Antibody recognition of ABC-three component system middle component 1

The target is ABC-three component system middle component 1, a protein from Gammaproteobacteria, and the sequence used here may be one domain of it. Its binding site spans strands, a helix and nearby loops, mixing acidic and hydrophobic side chains.

Target sequence: MIIDLIHQALASHGFSKVKSNDTTGFYVREKDTAIRFAVLHRLDELMKPGDLNAAINQCAPEEFLTDPAFKKNCDLICIHHLDKLAEFKSHEEQIFEIEEDPHFYKKYVLYYSEAEVKLKPSRS

Starting antibody Fv: VH: QVQLQESGPGLVKPSETLSLTCTVSGFSVSDDNWHWVRQAPGKGLEWLGVILASGGTRYNTPFTSRLTISVDTSKNQFSLKLSSVTAADTAVYYCARQRNLVIAHWGQGTLVTVSS VL: EIVLTQSPDFQSVTPKEKVTITCRASQSVSILLHWYQQKPDQSPKLLIKHASTLHSGIPSRFSGSGSGTDFTLTINSLEAEDAATYYCQQNFHLPPTFGQGTKLEIK

Computed backbone of the complex, before any changes:
Amino acid sequence: MIIDLIHQALASHGFSKVKSNDTTGFYVREKDTAIRFAVLHRLDELMKPGDLNAAINQCAPEEFLTDPAFKKNCDLICIHHLDKLAEFKSHEEQIFEIEEDPHFYKKYVLYYSEAEVKLKPSRS
Amino acid sequence: QVQLQESGPGLVKPSETLSLTCTVSGFSVSDDNWHWVRQAPGKGLEWLGVILASGGTRYNTPFTSRLTISVDTSKNQFSLKLSSVTAADTAVYYCARQRNLVIAHWGQGTLVTVSS
Amino acid sequence: EIVLTQSPDFQSVTPKEKVTITCRASQSVSILLHWYQQKPDQSPKLLIKHASTLHSGIPSRFSGSGSGTDFTLTINSLEAEDAATYYCQQNFHLPPTFGQGTKLEIK
């Protein structure tokens, strides 16, 4: 599954999983004196950024939510399935609305199609 | 360097309010999460509560009705008030700073004795 | 509330020996388990954070391991200054809690 590949990539870069459910995993890395956070989320349906933030916050570890570094040093990586990669254009505005939201998390939407092979970032 | 110094009365009468202040040097008190932890003589460590950088507080369940933690940014201090004290509240009280999801910096501690 | 149970409560040890202290959590605390050293009349000192990360300035003879519910602090070659009480502490669940402590003395 694509989410497992991204998990392995996070682990290879020194992230440890602290908590997870079926759709969302919460990760931390400390290197030298800096702490970084990552959230890996299966985004089955596109939603407004505020609803996405609330959904992630609802399952986050409380110690993460209350630490000043979490919201500032946290990447939210969303994985979104499309039946075909050509469908990106019809969802483009919703995806960019998520990625451009400045609140809580620095957000990335990676989309993919099983029929067409590759995971694609929404930008570059 | 972060330095933490507890101050306050060493003796408090039963039923009165224990009041302690932690003076922070080296960093702004408004940028971190600040904890109070105590240790009764010869006993283990007991977490009391935290004041968050956001200004919110969290208290250990037995203390929710008696404990107040507050911050004074103009003096770079945070404080503890524990009301209605008894002899069971006799302890060394520590203030402490959270960094990277862990309490890493501790004050030297101050003994507070509750006695008539 | 998460109960942390340390073992042993007390150990008298010879310098240069390997010492192992365990901490068992009543439910999973993931990797948010930390170890402190406290000498008489001193404040606690952070040794190991996040189960296994050595805190800055701490000698490499100290190490930590574990995740979930079972954790170990190891001192690979005990030194006289290591006589102290050791506490594990979790902050994955509110409230943060400490183990009851393990006192090490030098023979």

Antibody residues are marked HC (heavy chain) or LC (light chain) and numbered sequentially along each chain; target residues have no prefix. All structures and binding changes described here are computed predictions, not observations. Each mutant is made from and compared with the reference, the best design so far, which at first is the starting antibody.

The first mutant combines HC L101->R and LC K49->R. The leucine, in CDR-H3, lies against I35, F37, E63, F64 and D67, while the framework lysine forms a salt bridge with E30. The result is a large predicted loss, with no reliable binding pose. Placing a charge among hydrophobic side chains is a plausible cause, although the two changes are not separated.

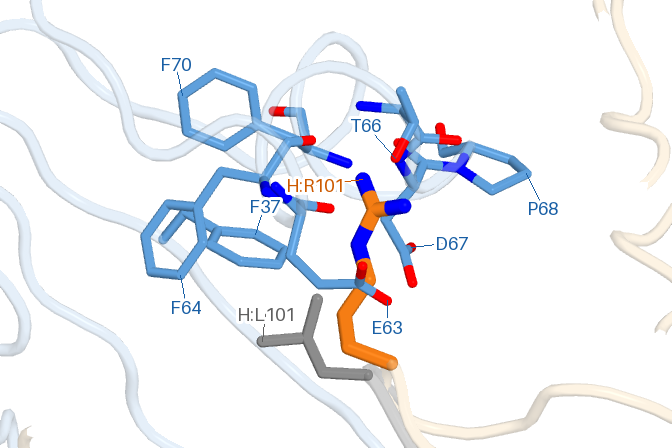
HC L101->R is laid onto the reference pose near F37, F64 and D67, with the old side chain gray, the new one orange and target residues blue. Here and below, any dashes link polar atoms that lie close in one sampled model; some don't hold up in repeat predictions, and the text doesn't count them.

HC R58->Y replaces the CDR-H2 arginine that pairs with E62. This mutant is far less likely to bind, by the model, and its position on the target is uncertain. Tyrosine cannot supply the positive charge that E62 probably favors.

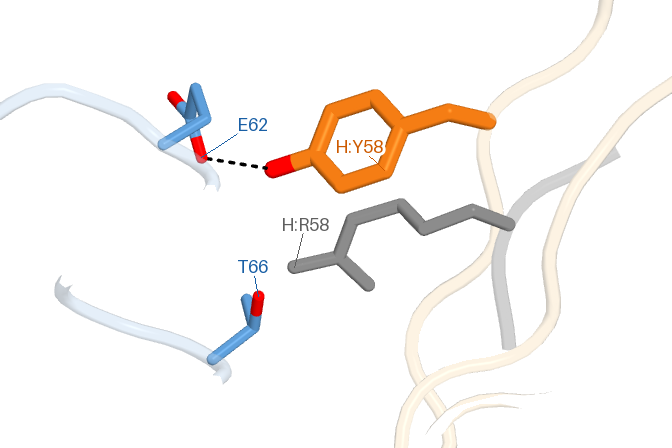
HC R58->Y is shown with E62 and T66.

HC R99->L and HC N100->R alter neighbors in CDR-H3. The arginine has no lasting target contact, whereas the asparagine touches I35 and hydrogen-bonds to E30 and the T33 backbone. The pair is predicted to be strongly deleterious. No dependable complex emerges; the incoming arginine may be too long, or the outgoing one may support the loop.

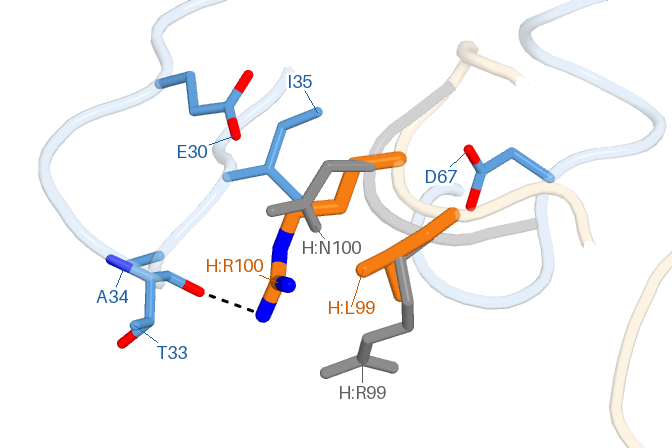
HC R99->L and HC N100->R appear with E30, T33 and I35.

LC K49->Y and LC L94->K replace the lysine paired with E30 and a CDR-L3 leucine resting on E62. The mutant comes out ahead in the prediction and becomes the reference. LC Y49 still touches E30, without the salt bridge, and HC N100 loses its bond to T33. LC K94, however, keeps the contact with E62 and adds a salt bridge, which probably outweighs those losses.

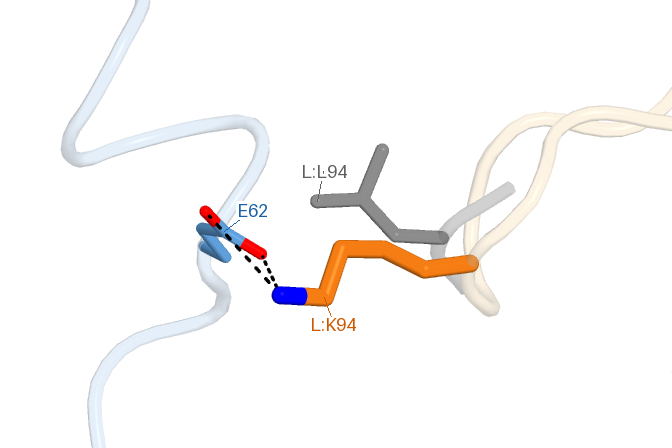
LC L94->K is shown beside E62.

HC R99->Y changes a residue that now grazes T33, and LC N91->V replaces an asparagine hydrogen-bonded to E63. Together they are expected to hurt badly, and the model cannot place the antibody with confidence. Valine offers the carboxylate no side-chain hydrogen bond, but either change could be responsible.

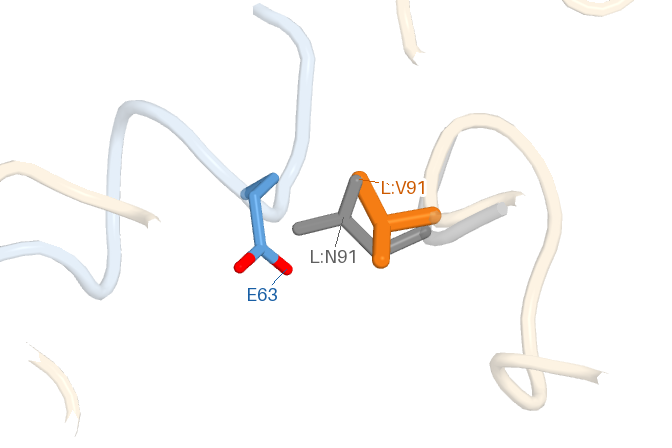
LC N91->V is overlaid on the reference pose beside E63.

HC L52->H replaces the CDR-H2 leucine that sits against T66. A large predicted loss follows, leaving no trustworthy pose. Leucine may suit the threonine's methyl group better than a flat, polar ring does.

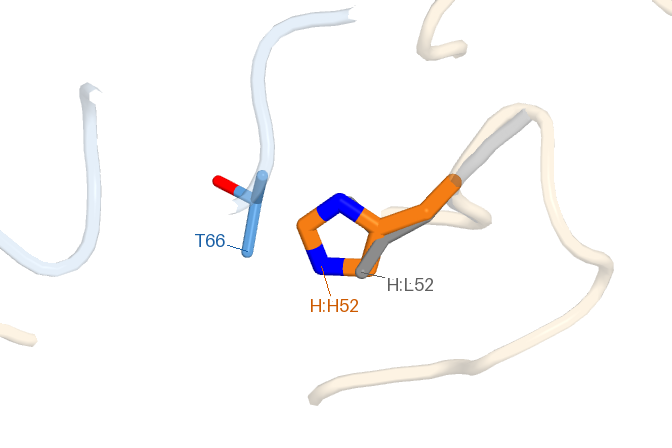
HC L52->H is overlaid on the reference pose beside T66.

HC L101->W, LC S30->D and LC F92->L come together. The leucine occupies the patch around I35, F37 and F64, the serine hydrogen-bonds to the V18 backbone, and the phenylalanine covers V18 and K19. The mutant comes out far behind in the prediction, with its binding mode unresolved. Tryptophan may crowd the patch, or the light-chain changes may loosen the hold on the strand.

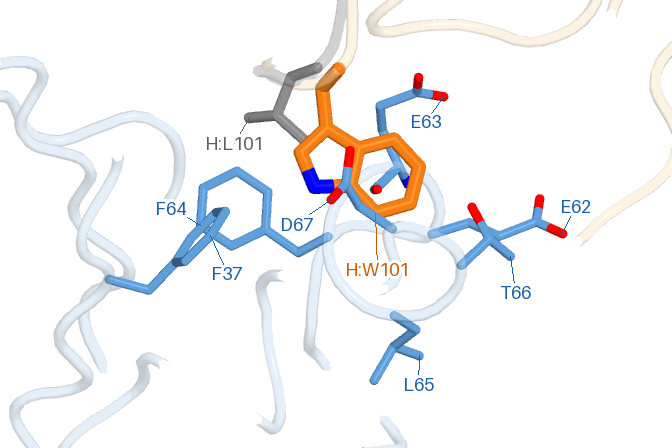
HC L101->W is laid onto the reference pose among F37, E63, F64 and D67.

HC A53->M, HC N100->L and HC L101->V alter residues touching P68, I35 and the hydrophobic patch, respectively. By the model, this combination is much less likely to bind, and it yields no reliable structure. Valine may not reach as far into the patch as leucine, though its share of the loss is unknown.

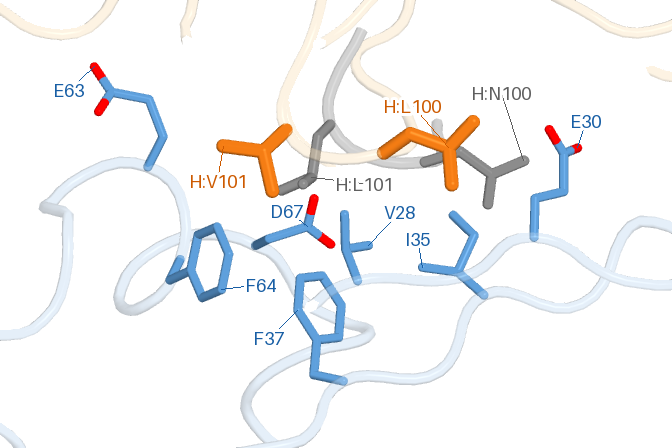
HC N100->L and HC L101->V appear with E30, I35, F37 and F64.

LC I31->Y enlarges a CDR-L1 residue lying against V18. The change is predicted to be highly deleterious, and the antibody's placement becomes doubtful. A compact aliphatic side chain probably fits this strand better than a long aromatic one.

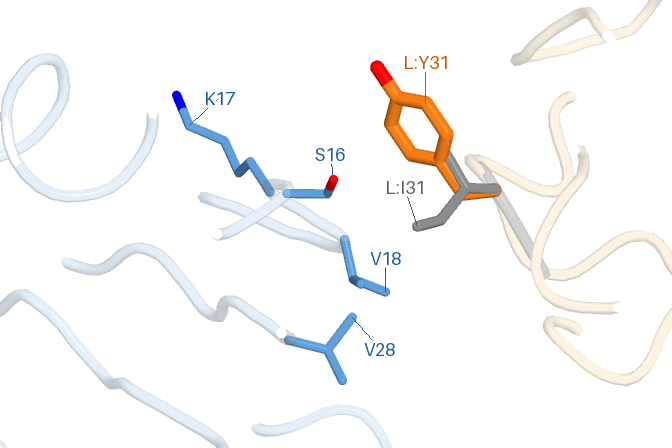
LC I31->Y is overlaid on the reference pose near S16, V18 and V28.

LC K94->L returns the lysine paired with E62 to leucine, leaving LC Y49 in place. The predicted loss is large, and no convincing pose remains. This isolates LC K94 and suggests that its salt bridge, rather than the tyrosine, drives the earlier gain.

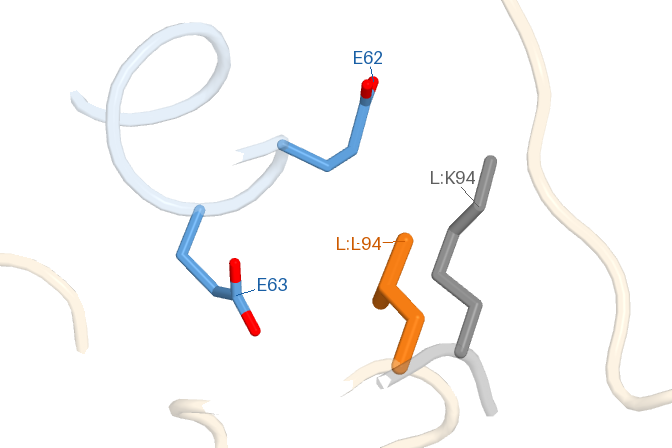
LC K94->L is shown with E62 and E63.

HC N100->V replaces an asparagine whose steady contact in this reference is I35. The change is expected to hurt. Valine touches E30 and I35, but the surrounding contacts shift: HC L101 trades I35 for V28, HC Q98 loses its hydrogen bond to E63, LC Y49 leaves E30, and LC I31 gains S16. Branching close to the backbone may disturb how CDR-H3 sits.

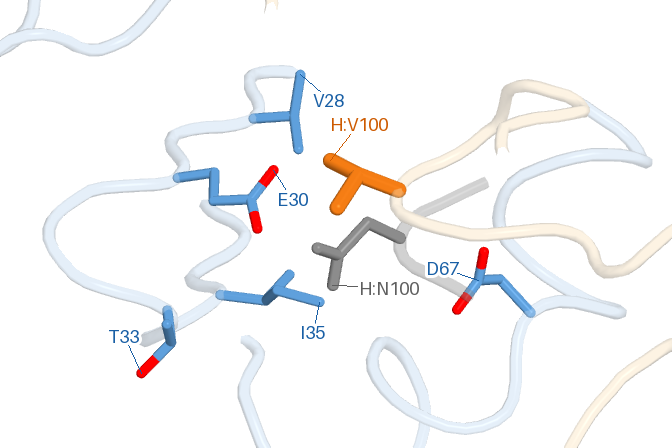
HC N100->V appears with V28, E30 and I35.

HC L101->Q substitutes an amide for the leucine that meets I35, F37 and F64. On its own it produces a large predicted loss and an ill-defined complex. Since glutamine is of broadly similar size, the likely problem is its polarity in a hydrophobic setting.

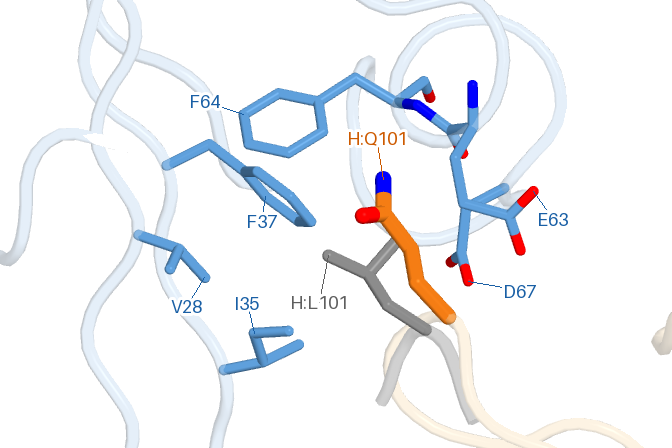
HC L101->Q is laid onto the reference pose among I35, F37 and F64.

HC L52->T and LC K94->I replace the leucine on T66 and the lysine paired with E62. This mutant falls far behind in the prediction and has no credible pose. Removing the charge again probably matters, and the shorter threonine may add to the cost.

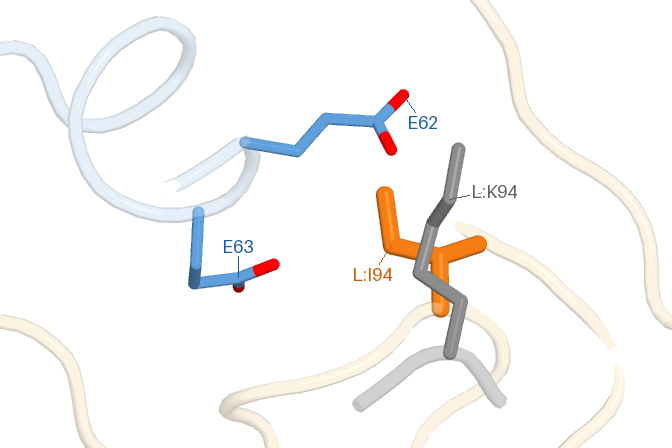
LC K94->I is shown with E62 and E63.

LC H50->M replaces a CDR-L2 histidine hydrogen-bonded to E30. It is predicted to be beneficial and is carried into the new reference. Methionine rests on V28 instead, suggesting that a flexible nonpolar contact is worth more here than the hydrogen bond.

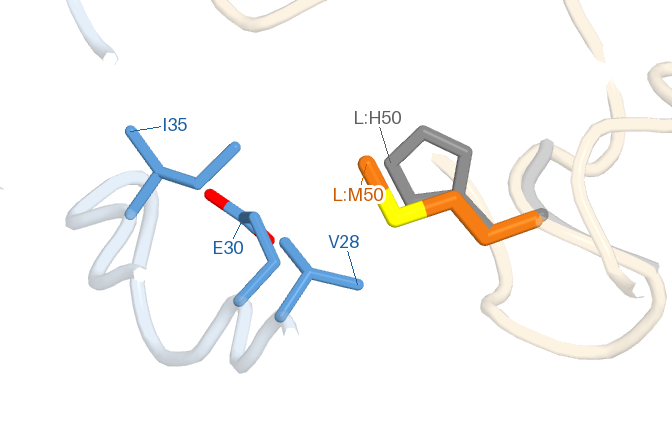
LC H50->M appears with V28, E30 and I35.

HC N100->Y changes an asparagine that now touches I35 and again bonds to the T33 backbone. The effect is predicted to be about neutral, so the reference stays. Tyrosine keeps both contacts and also reaches A34 and A69. There seems to be room for a ring, but the added contacts bring no clear advantage.

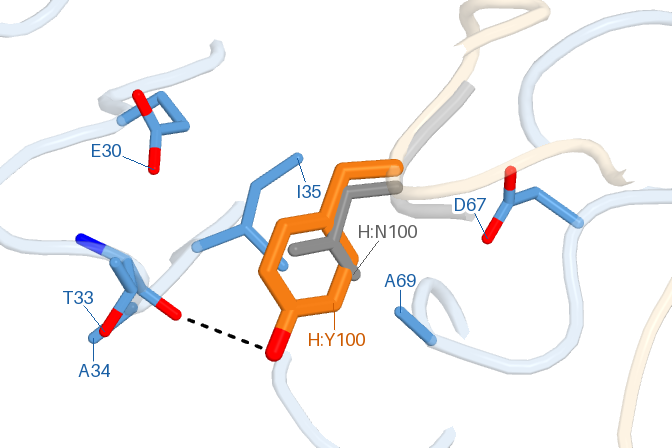
HC N100->Y is shown with T33, A34, I35 and A69.

LC M50->H and LC K94->Y replace the methionine on V28 and the lysine paired with E62. The mutant is much less likely to bind, by the model. Histidine returns to E30, while tyrosine only brushes E62. Giving up both the V28 contact and the salt bridge probably accounts for the drop.

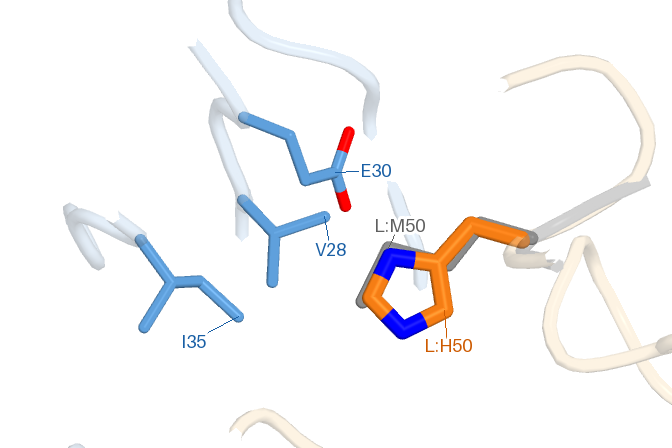
LC M50->H appears with V28, E30 and I35.

HC S54->D, HC N100->H and LC Y49->K are made together. The serine has no persistent target contact, the asparagine meets I35 and the T33 backbone, and the tyrosine hydrogen-bonds to E30. The combination gives a predicted gain and becomes the reference. HC H100 keeps I35 and bonds to E30 instead of T33, LC K49 restores its salt bridge with E30, and HC D54 finds no steady partner. Better pairing with E30 is a likely reason, but no single change can take the credit.

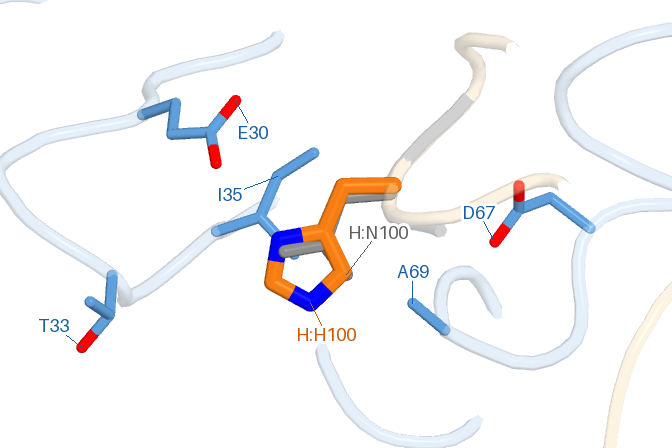
HC N100->H is shown with E30, T33 and I35.

This mutant is the best overall, coming out far ahead of the starting antibody in the prediction, with a confidently modelled interface. Its net changes are HC S54->D, HC N100->H, LC H50->M and LC L94->K.

Final antibody Fv: VH: QVQLQESGPGLVKPSETLSLTCTVSGFSVSDDNWHWVRQAPGKGLEWLGVILADGGTRYNTPFTSRLTISVDTSKNQFSLKLSSVTAADTAVYYCARQRHLVIAHWGQGTLVTVSS VL: EIVLTQSPDFQSVTPKEKVTITCRASQSVSILLHWYQQKPDQSPKLLIKMASTLHSGIPSRFSGSGSGTDFTLTINSLEAEDAATYYCQQNFHKPPTFGQGTKLEIK

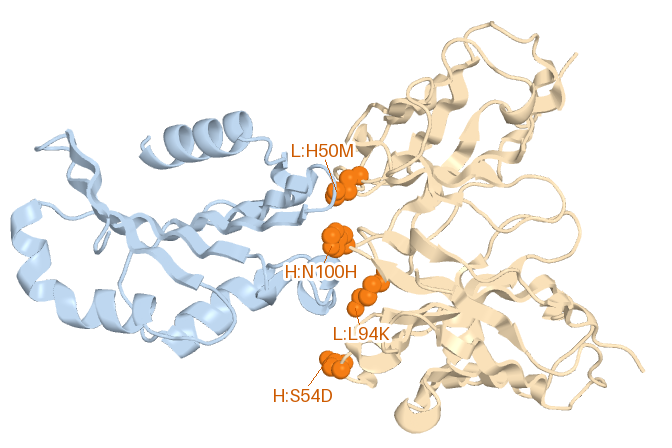
The final complex has the target in pale blue and the antibody in pale orange, with side chains that differ from the start as orange spheres.

The predictions favor a hydrophobic center bordered by positive charges. HC L101 supplies the center against I35, F37 and F64, with its backbone bonded to D67. Glutamine is disfavored there, as are the combinations containing arginine, tryptophan or valine. Around it, HC R58 and LC K94 pair with E62, and LC K49 pairs with E30. Every mutant that removes a positive charge facing E62 suffers a large predicted loss.

Elsewhere the model prefers nonpolar side chains of moderate size: HC L52 on T66, LC I31 on V18 and LC M50 on V28. The polar rings tried at these positions are best avoided. HC position 100 is more permissive, accommodating asparagine, tyrosine or histidine, each able to touch I35 and offer a hydrogen bond, while valine is disfavored. LC S30 and LC F92 on the V18 strand are reasonable to keep, although their separate contributions are untested.